# Mutations in a minibinder against a bacterial four-helix bundle protein

A lone tyrosine is the only aromatic residue in the helical site examined here, where it shares the surface with arginines, lysines and small or aliphatic residues. The target is a bacterial four-helix bundle protein, and the binder is a 72-residue minibinder that meets it with two helices. All structures and binding effects described here are computed, and none has been measured.

Target sequence: MSSFERFEDIDAWKKARELTNEVYALTRLDDFSRDYGLKDQIRRSSVSIMSNIAEGFERGGAKEFSRFLTIAKGSAGELRCQLYIATDQGYLDMAQSGKLISEVSEISRMIASLIRYLRSNKESC

Starting binder sequence: STLEEMIETVKEDREAFENDIEEAKEELKNEGLPEDDIELAEYLIEADRKFVARDSALIAAMEEKLAEEQAQ

This is the structural model for those sequences.
Amino acid sequence: MSSFERFEDIDAWKKARELTNEVYALTRLDDFSRDYGLKDQIRRSSVSIMSNIAEGFERGGAKEFSRFLTIAKGSAGELRCQLYIATDQGYLDMAQSGKLISEVSEISRMIASLIRYLRSNKESC
Amino acid sequence: STLEEMIETVKEDREAFENDIEEAKEELKNEGLPEDDIELAEYLIEADRKFVARDSALIAAMEEKLAEEQAQ
């Protein structure tokens, strides 16, 4: 699993890229585009998932990768909360919110699985 | 239905984090672990505890909203 040659081949990164594109698209619409505070925060959270996966991979060690993946997992959690906030403000309907929260949760689980894999292979007892 | 699905999704994530915490705690009971492995396990536990707390707060907010909708 961790034998990827490039971070672009990591499924969690690819899913996070798709999600980031969705976040940018929705934050360009209507009242959401005028909420500069939440727009900035939610865009940062989505980008942070991608950038932390990439940086962890480029650092080249399983422990460093695990630490950056944990940061990425935290950003996914923030994004999930921000999606609910956006729903509370009426920027998203429930169907949009549920779909996006499900996608973020999938990414979070993929990141957690990768962390678990890195611990198991490092341990090789 | 969608709100219920969102609640269930976040509950599953919280459970996964709780399971990860328990696995790391079991690993820490082993004697002779390298110090680097102990440090990583402790870091992951601390991070996962924060994730559990955040998910719990979000679940509580969503359950309040669900109760309001069901009271109509």

Each variant is made from the best design so far and compared with it. All mutations are in the binder.

## Aspartate 37 to leucine

Changing aspartate 37 to leucine gives far lower predicted affinity than the starting design. Asp37, on the binder's second helix, forms salt bridges with target Lys63 and Lys122. The variant cannot be placed reliably on the target, plausibly because leucine offers these lysines no counter-charge. Asp37 stays.

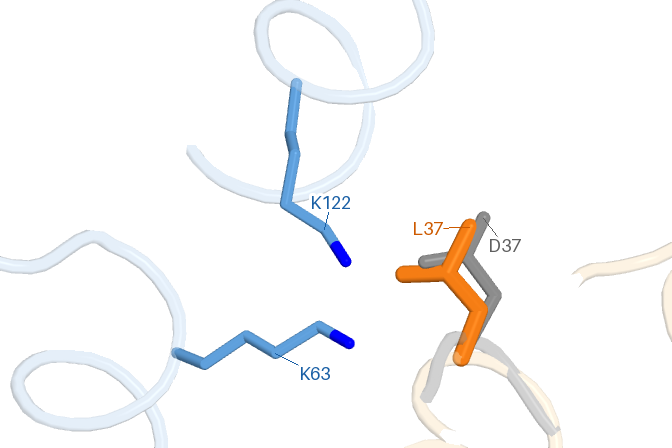
Aspartate 37 to leucine beside target Lys63 and Lys122, with the old side chain in gray, the new one in orange and target residues in blue. The close-ups each come from a single predicted structure, whose polar contacts are dashed; the discussion ignores those that don't recur across predictions.

## Alanine 41 to leucine

The alanine 41 to leucine variant is expected to be a weaker binder. Either residue at this second-helix position only grazes target Arg119, but with leucine the binder shifts. Its Phe17 moves from target Lys73 to Ser105 and Ser108, and its Leu3 leaves target Met94. The added bulk may disturb how the helices sit, and alanine is retained.

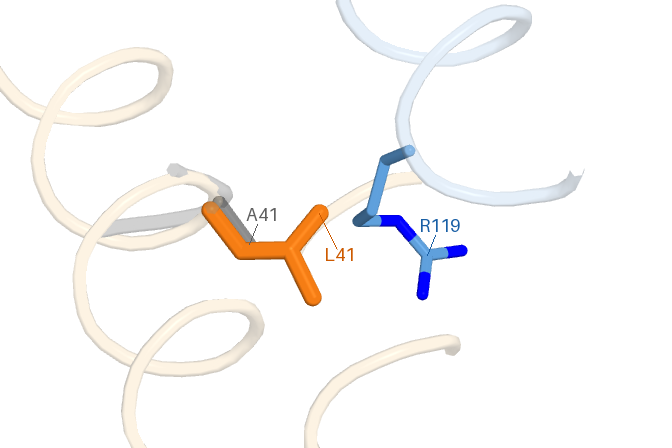
Alanine 41 to leucine, shown with target Arg119.

## Glutamate 27 to lysine and tyrosine 43 to serine

Together, glutamate 27 to lysine and tyrosine 43 to serine lower predicted affinity sharply. Glu27, on the first helix, pairs with target Arg119, while Tyr43, on the second, rests against target Arg67 and Thr70. No dependable complex emerges for the variant. Charge repulsion and loss of the ring could each contribute, and neither mutation is kept.

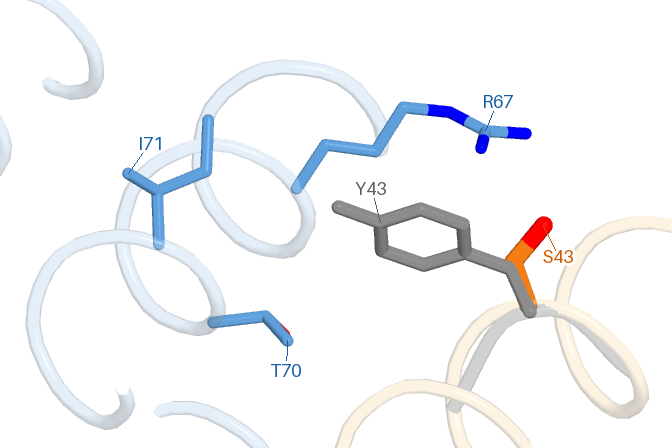
Tyrosine 43 to serine near target Arg67, Thr70 and Ile71.

## Tyrosine 43 to leucine and lysine 65 to methionine

A much weaker binder is expected from tyrosine 43 to leucine with lysine 65 to methionine. Leucine lacks the flat ring that lies against target Arg67 and Thr70. Lys65, late in the second helix, touches target Met94 and forms a salt bridge with target Asp88, which methionine cannot reproduce. The variant's placement is uncertain and the two effects cannot be separated, so both are set aside.

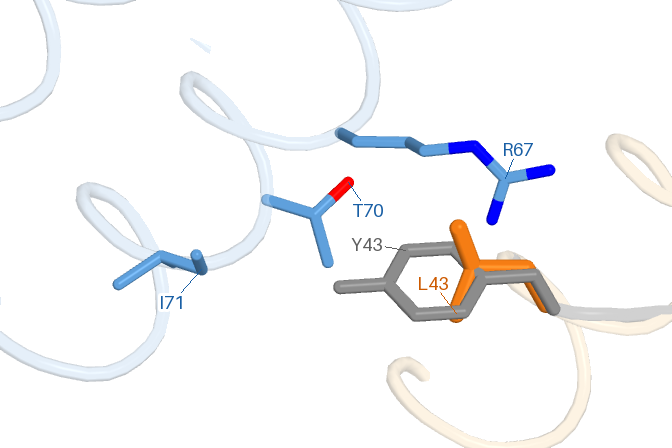
Tyrosine 43 to leucine near target Arg67, Thr70 and Ile71.

## Aspartate 55 to threonine

Predicted affinity falls steeply on mutating aspartate 55 to threonine. Asp55 reaches from the second helix to form a salt bridge with target Arg80, and without it the binder has no well-defined position. Threonine is neutral and branches close to the backbone, so the lost charge pairing is a likely cause. The starting design remains the best so far.

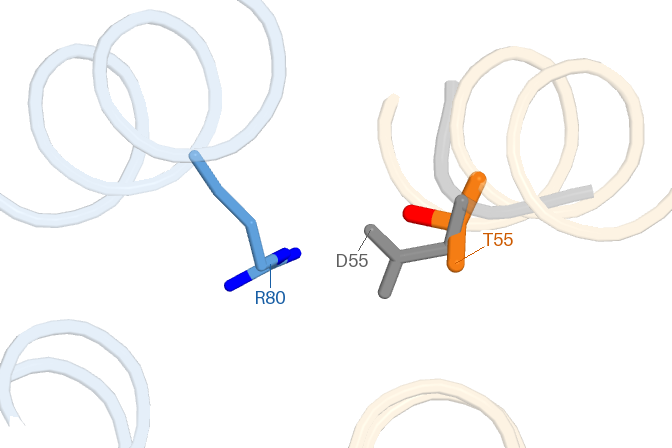
Aspartate 55 to threonine, shown with target Arg80.

## Tyrosine 43 to phenylalanine and aspartate 48 to tyrosine

With tyrosine 43 to phenylalanine and aspartate 48 to tyrosine, predicted affinity is higher. Phe43 keeps the packing against target Arg67 and Thr70, suggesting that the hydroxyl is dispensable. Further along the second helix, position 48 trades a salt bridge with target Lys73 for packing against Thr70.

Elsewhere, binder Glu27 gains a salt bridge with target Lys122, and binder Lys65 loses its bridge to target Asp88. Broader aromatic cover around Thr70 may explain the gain, though neither mutation can be credited alone. Both are carried forward.

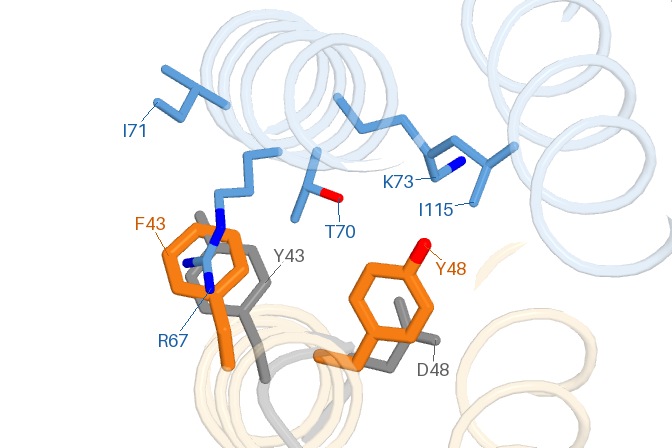
Tyrosine 43 to phenylalanine and aspartate 48 to tyrosine among target Arg67, Thr70, Ile71, Lys73 and Ile115.

## Threonine 2 to isoleucine

Mutating threonine 2 to isoleucine leaves predicted affinity essentially unchanged. At the start of the first helix, Thr2 touches target Met94, and isoleucine reaches target Ala95 as well. Extra nonpolar contact at this edge of the interface seems to add little, and the mutation is not adopted.

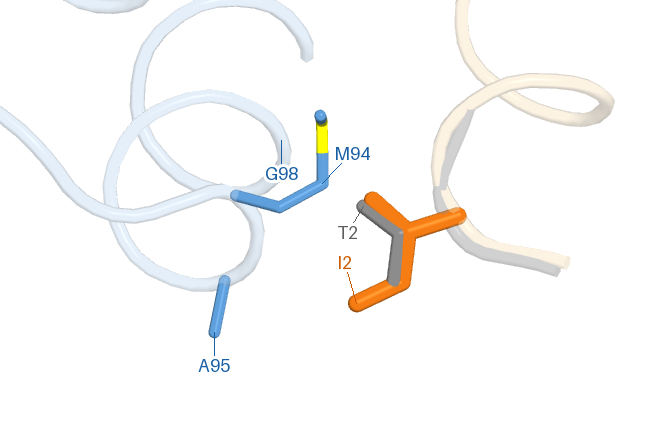
Threonine 2 to isoleucine beside target Met94, Ala95 and Gly98.

## Aspartate 13 to tyrosine and phenylalanine 43 to asparagine

The variant combining aspartate 13 to tyrosine with phenylalanine 43 to asparagine is expected to bind far more weakly. Asp13, on the first helix, forms a salt bridge with target Arg80 and a hydrogen bond with target Ser105. Tyrosine replaces that charge with bulk, while asparagine removes the ring facing target Arg67 and Thr70. Either could explain why the modelled complex is unreliable, and both are dropped.

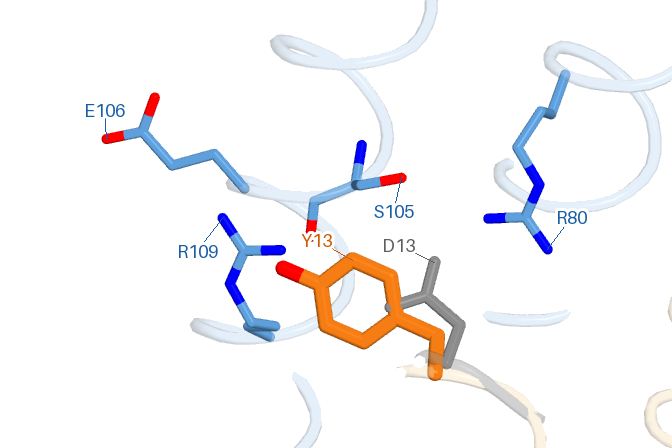
Aspartate 13 to tyrosine among target Arg80, Ser105, Glu106 and Arg109.

## Methionine 62 to valine

Methionine 62 to valine brings a large drop in predicted affinity. Both side chains lie against target Tyr84 from the second helix, and binder Lys65 even regains its salt bridge with target Asp88, so the contacts do not explain the result. Valine's shorter reach or lower helix propensity may be responsible. Methionine is retained.

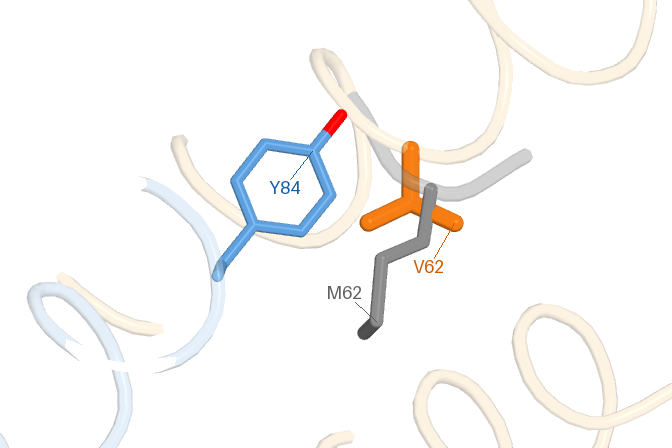
Methionine 62 to valine, shown with target Tyr84.

## Aspartate 13 to tryptophan

Predicted affinity is much lower for aspartate 13 to tryptophan. The carboxylate that engages target Arg80 and Ser105 gives way to a large neutral ring, and no trustworthy binding arrangement is found. As a single mutation, this points more directly to a need for a compact acidic residue here. Asp13 stays.

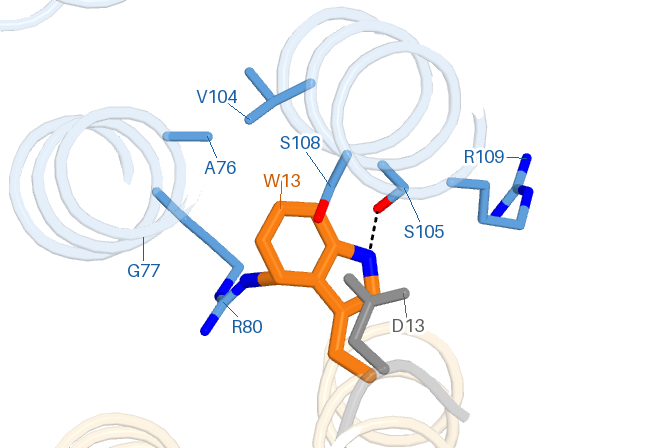
Aspartate 13 to tryptophan with nearby target residues, including Arg80, Ser105 and Arg109.

## Aspartate 20 to threonine and aspartate 55 to asparagine

Pairing aspartate 20 to threonine with aspartate 55 to asparagine is expected to make a far weaker binder. Asp20, on the first helix, forms a salt bridge with target Arg116, as Asp55 does with target Arg80. With both neutralized, the binder's position is unresolved. Asparagine preserves roughly the shape of aspartate, which hints that charge matters, but the mutation at position 20 confounds that reading. Neither is kept.

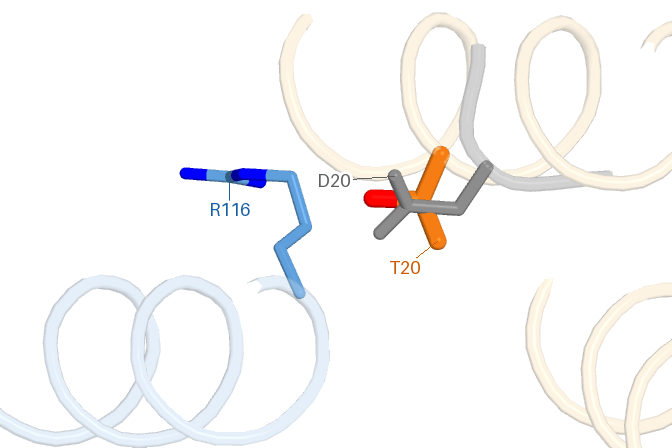
Aspartate 20 to threonine, shown with target Arg116.

## Alanine 47 to leucine

Changing alanine 47 to leucine greatly lowers predicted affinity. Ala47, on the second helix, makes only glancing contact with target Thr70, and the leucine variant finds no convincing fit. There may be too little room for a larger side chain, since a light contact need not mean an empty pocket. Alanine remains.

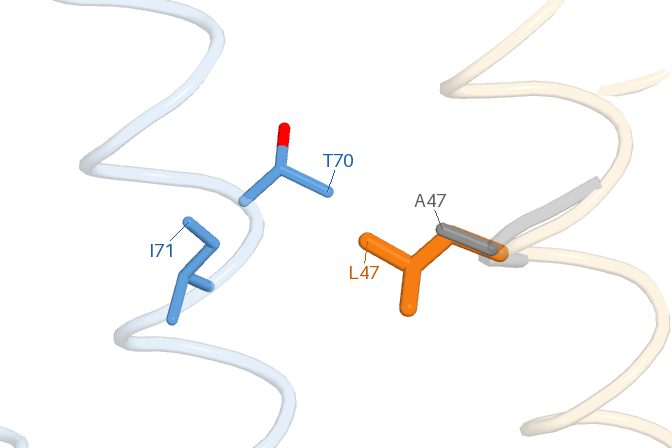
Alanine 47 to leucine near target Thr70 and Ile71.

## Aspartate 36 to alanine and arginine 54 to methionine

The variant with aspartate 36 to alanine and arginine 54 to methionine is expected to be a stronger binder. Both positions are on the second helix, and Ala36 touches target Lys63 as the aspartate does. Arg54 hydrogen-bonds to the backbone of target Gly74 and lies against Gly77 and Cys81. Methionine gives up the hydrogen bond, keeps that packing and also meets target Glu78.

Binder Leu44 gains contact with target Ile115, while binder Glu27 and Tyr48 lose their contacts with target Lys122 and Thr70, respectively. A flexible, neutral side chain may suit the shallow surface near target Arg80 better than another positive charge, although the share of each mutation is unknown. Both join the best design so far.

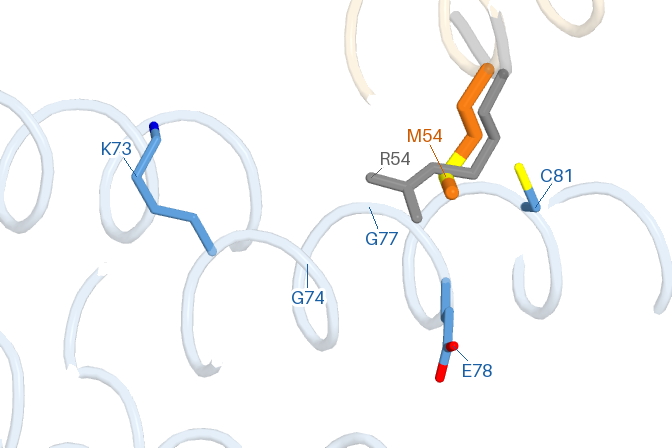
Arginine 54 to methionine among target Lys73, Gly74, Gly77, Glu78 and Cys81.

## Aspartate 20 to alanine and glutamate 39 to aspartate

Predicted affinity is lower with aspartate 20 to alanine and glutamate 39 to aspartate. Ala20 loses the salt bridge with target Arg116 and makes no lasting contact, though binder Glu23 takes up that arginine. Position 39, on the second helix, only brushes target Arg67 before and after. Incomplete compensation for Asp20 is a reasonable inference, but it is not tested alone. The pair is discarded.

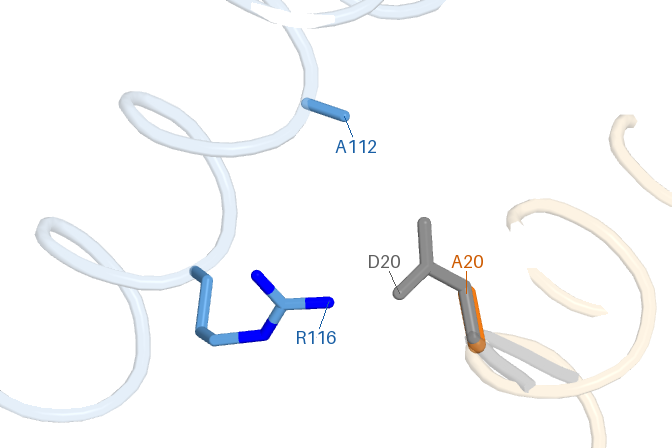
Aspartate 20 to alanine near target Ala112 and Arg116.

## Phenylalanine 43 to isoleucine

A much weaker binder is predicted for phenylalanine 43 to isoleucine. The ring against target Arg67 and Thr70 is removed, and the variant cannot be positioned with confidence. Because isoleucine is also hydrophobic, the flat aromatic shape appears to matter. This agrees with the serine, leucine and asparagine variants, although each of those carries a second mutation. Phe43 is retained.

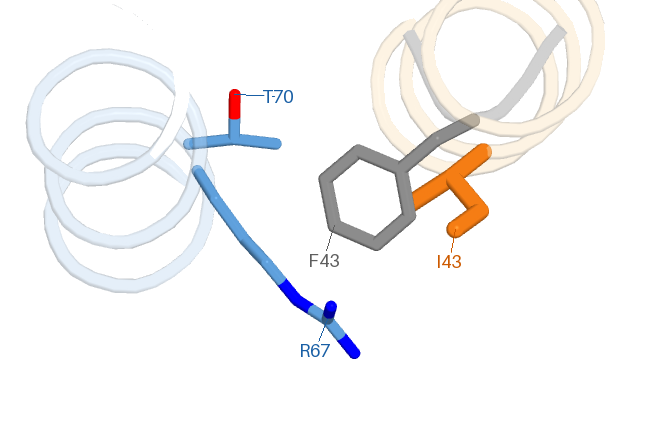
Phenylalanine 43 to isoleucine beside target Arg67 and Thr70.

## Methionine 6 to tyrosine and aspartate 20 to threonine

Combining methionine 6 to tyrosine with aspartate 20 to threonine gives far lower predicted affinity. Met6, on the first helix, nestles among target Tyr84, Gly98 and Ile101, where a rigid ring may not fit. Threonine also removes the charge facing target Arg116. The modelled complex is too uncertain to tell these causes apart, and neither mutation goes forward.

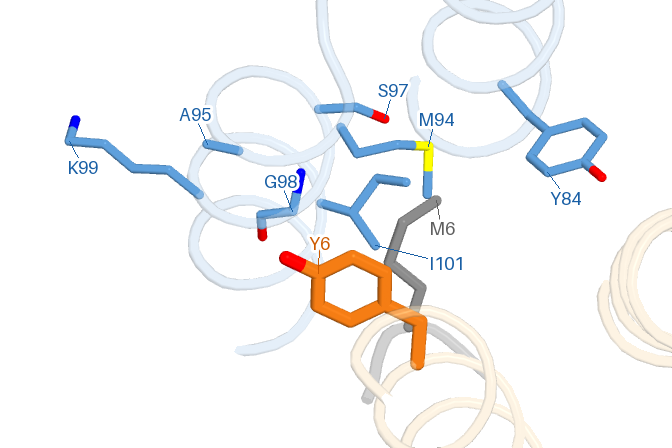
Methionine 6 to tyrosine with surrounding target residues, including Tyr84, Met94, Gly98 and Ile101.

## Alanine 36 to leucine and tyrosine 48 to phenylalanine

With alanine 36 to leucine and tyrosine 48 to phenylalanine, binding is expected to be much weaker. In the best design so far, Ala36 touches target Lys63 and Tyr48 now leans on target Lys73. Neither replacement holds a consistent contact, and binder Met6 and Leu40 also lose target Tyr84 and Ser66, respectively. New packing between binder Ala61 and Tyr84 apparently does not compensate. Both mutations are rejected.

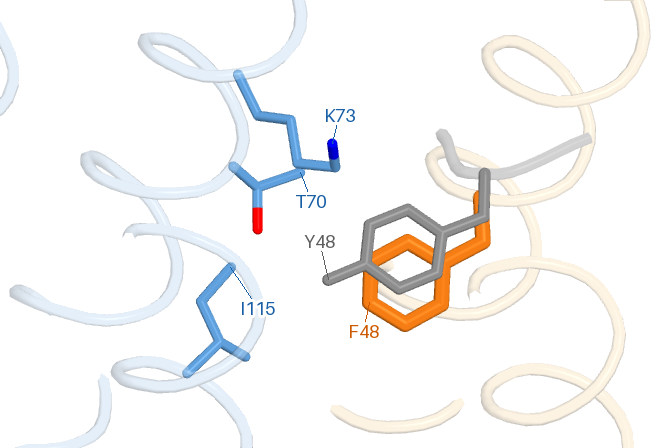
Tyrosine 48 to phenylalanine near target Thr70, Lys73 and Ile115.

## Phenylalanine 17 to aspartate

Predicted affinity is far higher on mutating phenylalanine 17 to aspartate. Phe17, on the first helix, rests against target Lys73, whereas aspartate forms a salt bridge with it. Binder Val10 also gains contact with target Arg80. Lys73 has lacked an acidic partner on the binder since Asp48 was replaced, and supplying one from the other helix probably accounts for much of the gain. The mutation is kept.

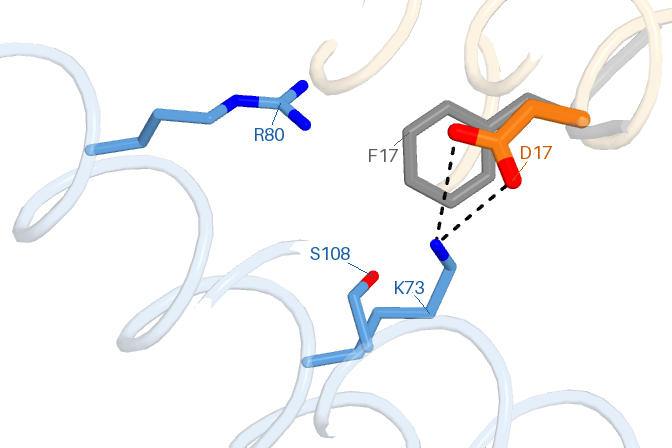
Phenylalanine 17 to aspartate near target Lys73, Arg80 and Ser108.

## The final design and what the target favors

The best design overall carries phenylalanine 17 to aspartate, aspartate 36 to alanine, tyrosine 43 to phenylalanine, aspartate 48 to tyrosine and arginine 54 to methionine. It is expected to be a far stronger binder than the starting design, and its interface is modelled with confidence.

Final binder sequence: STLEEMIETVKEDREADENDIEEAKEELKNEGLPEADIELAEFLIEAYRKFVAMDSALIAAMEEKLAEEQAQ

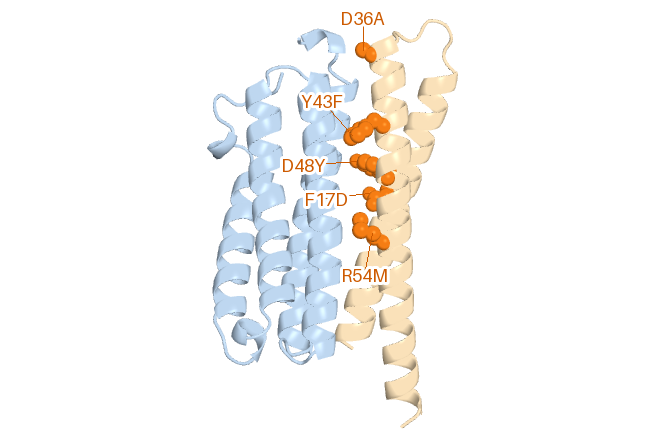
The final complex, with the target in pale blue, the binder in pale orange and side chains that differ from the start as orange spheres.

The predictions favor acidic side chains opposite the target's lysines and arginines. Binder Asp13 and Asp55 pair with target Arg80, Asp17 with target Lys73, and Asp37 with target Lys63 and Lys122, and a single mutation supports each choice. Binder Asp20 and Glu27 meet target Arg116 and Arg119, respectively, though their value is inferred only from paired mutations.

Among these charges, the predictions favor packing residues of particular shapes. These are an aromatic ring at binder position 43 against target Arg67 and Thr70, and methionine over valine at position 62 against target Tyr84. Paired mutations give less direct support to binder Met6, Ala36, Tyr48 and Met54. Binder Leu40, Leu44, Phe51 and Leu58 fill out the nonpolar face but are not varied.

The changes to avoid, by these predictions, are neutralizing those salt-bridging acids, removing the ring at position 43, and enlarging Ala41 or Ala47 to leucine. Added hydrophobic bulk is no dependable route to higher predicted affinity on this positively charged surface, where a well-placed carboxylate can do more than a large ring.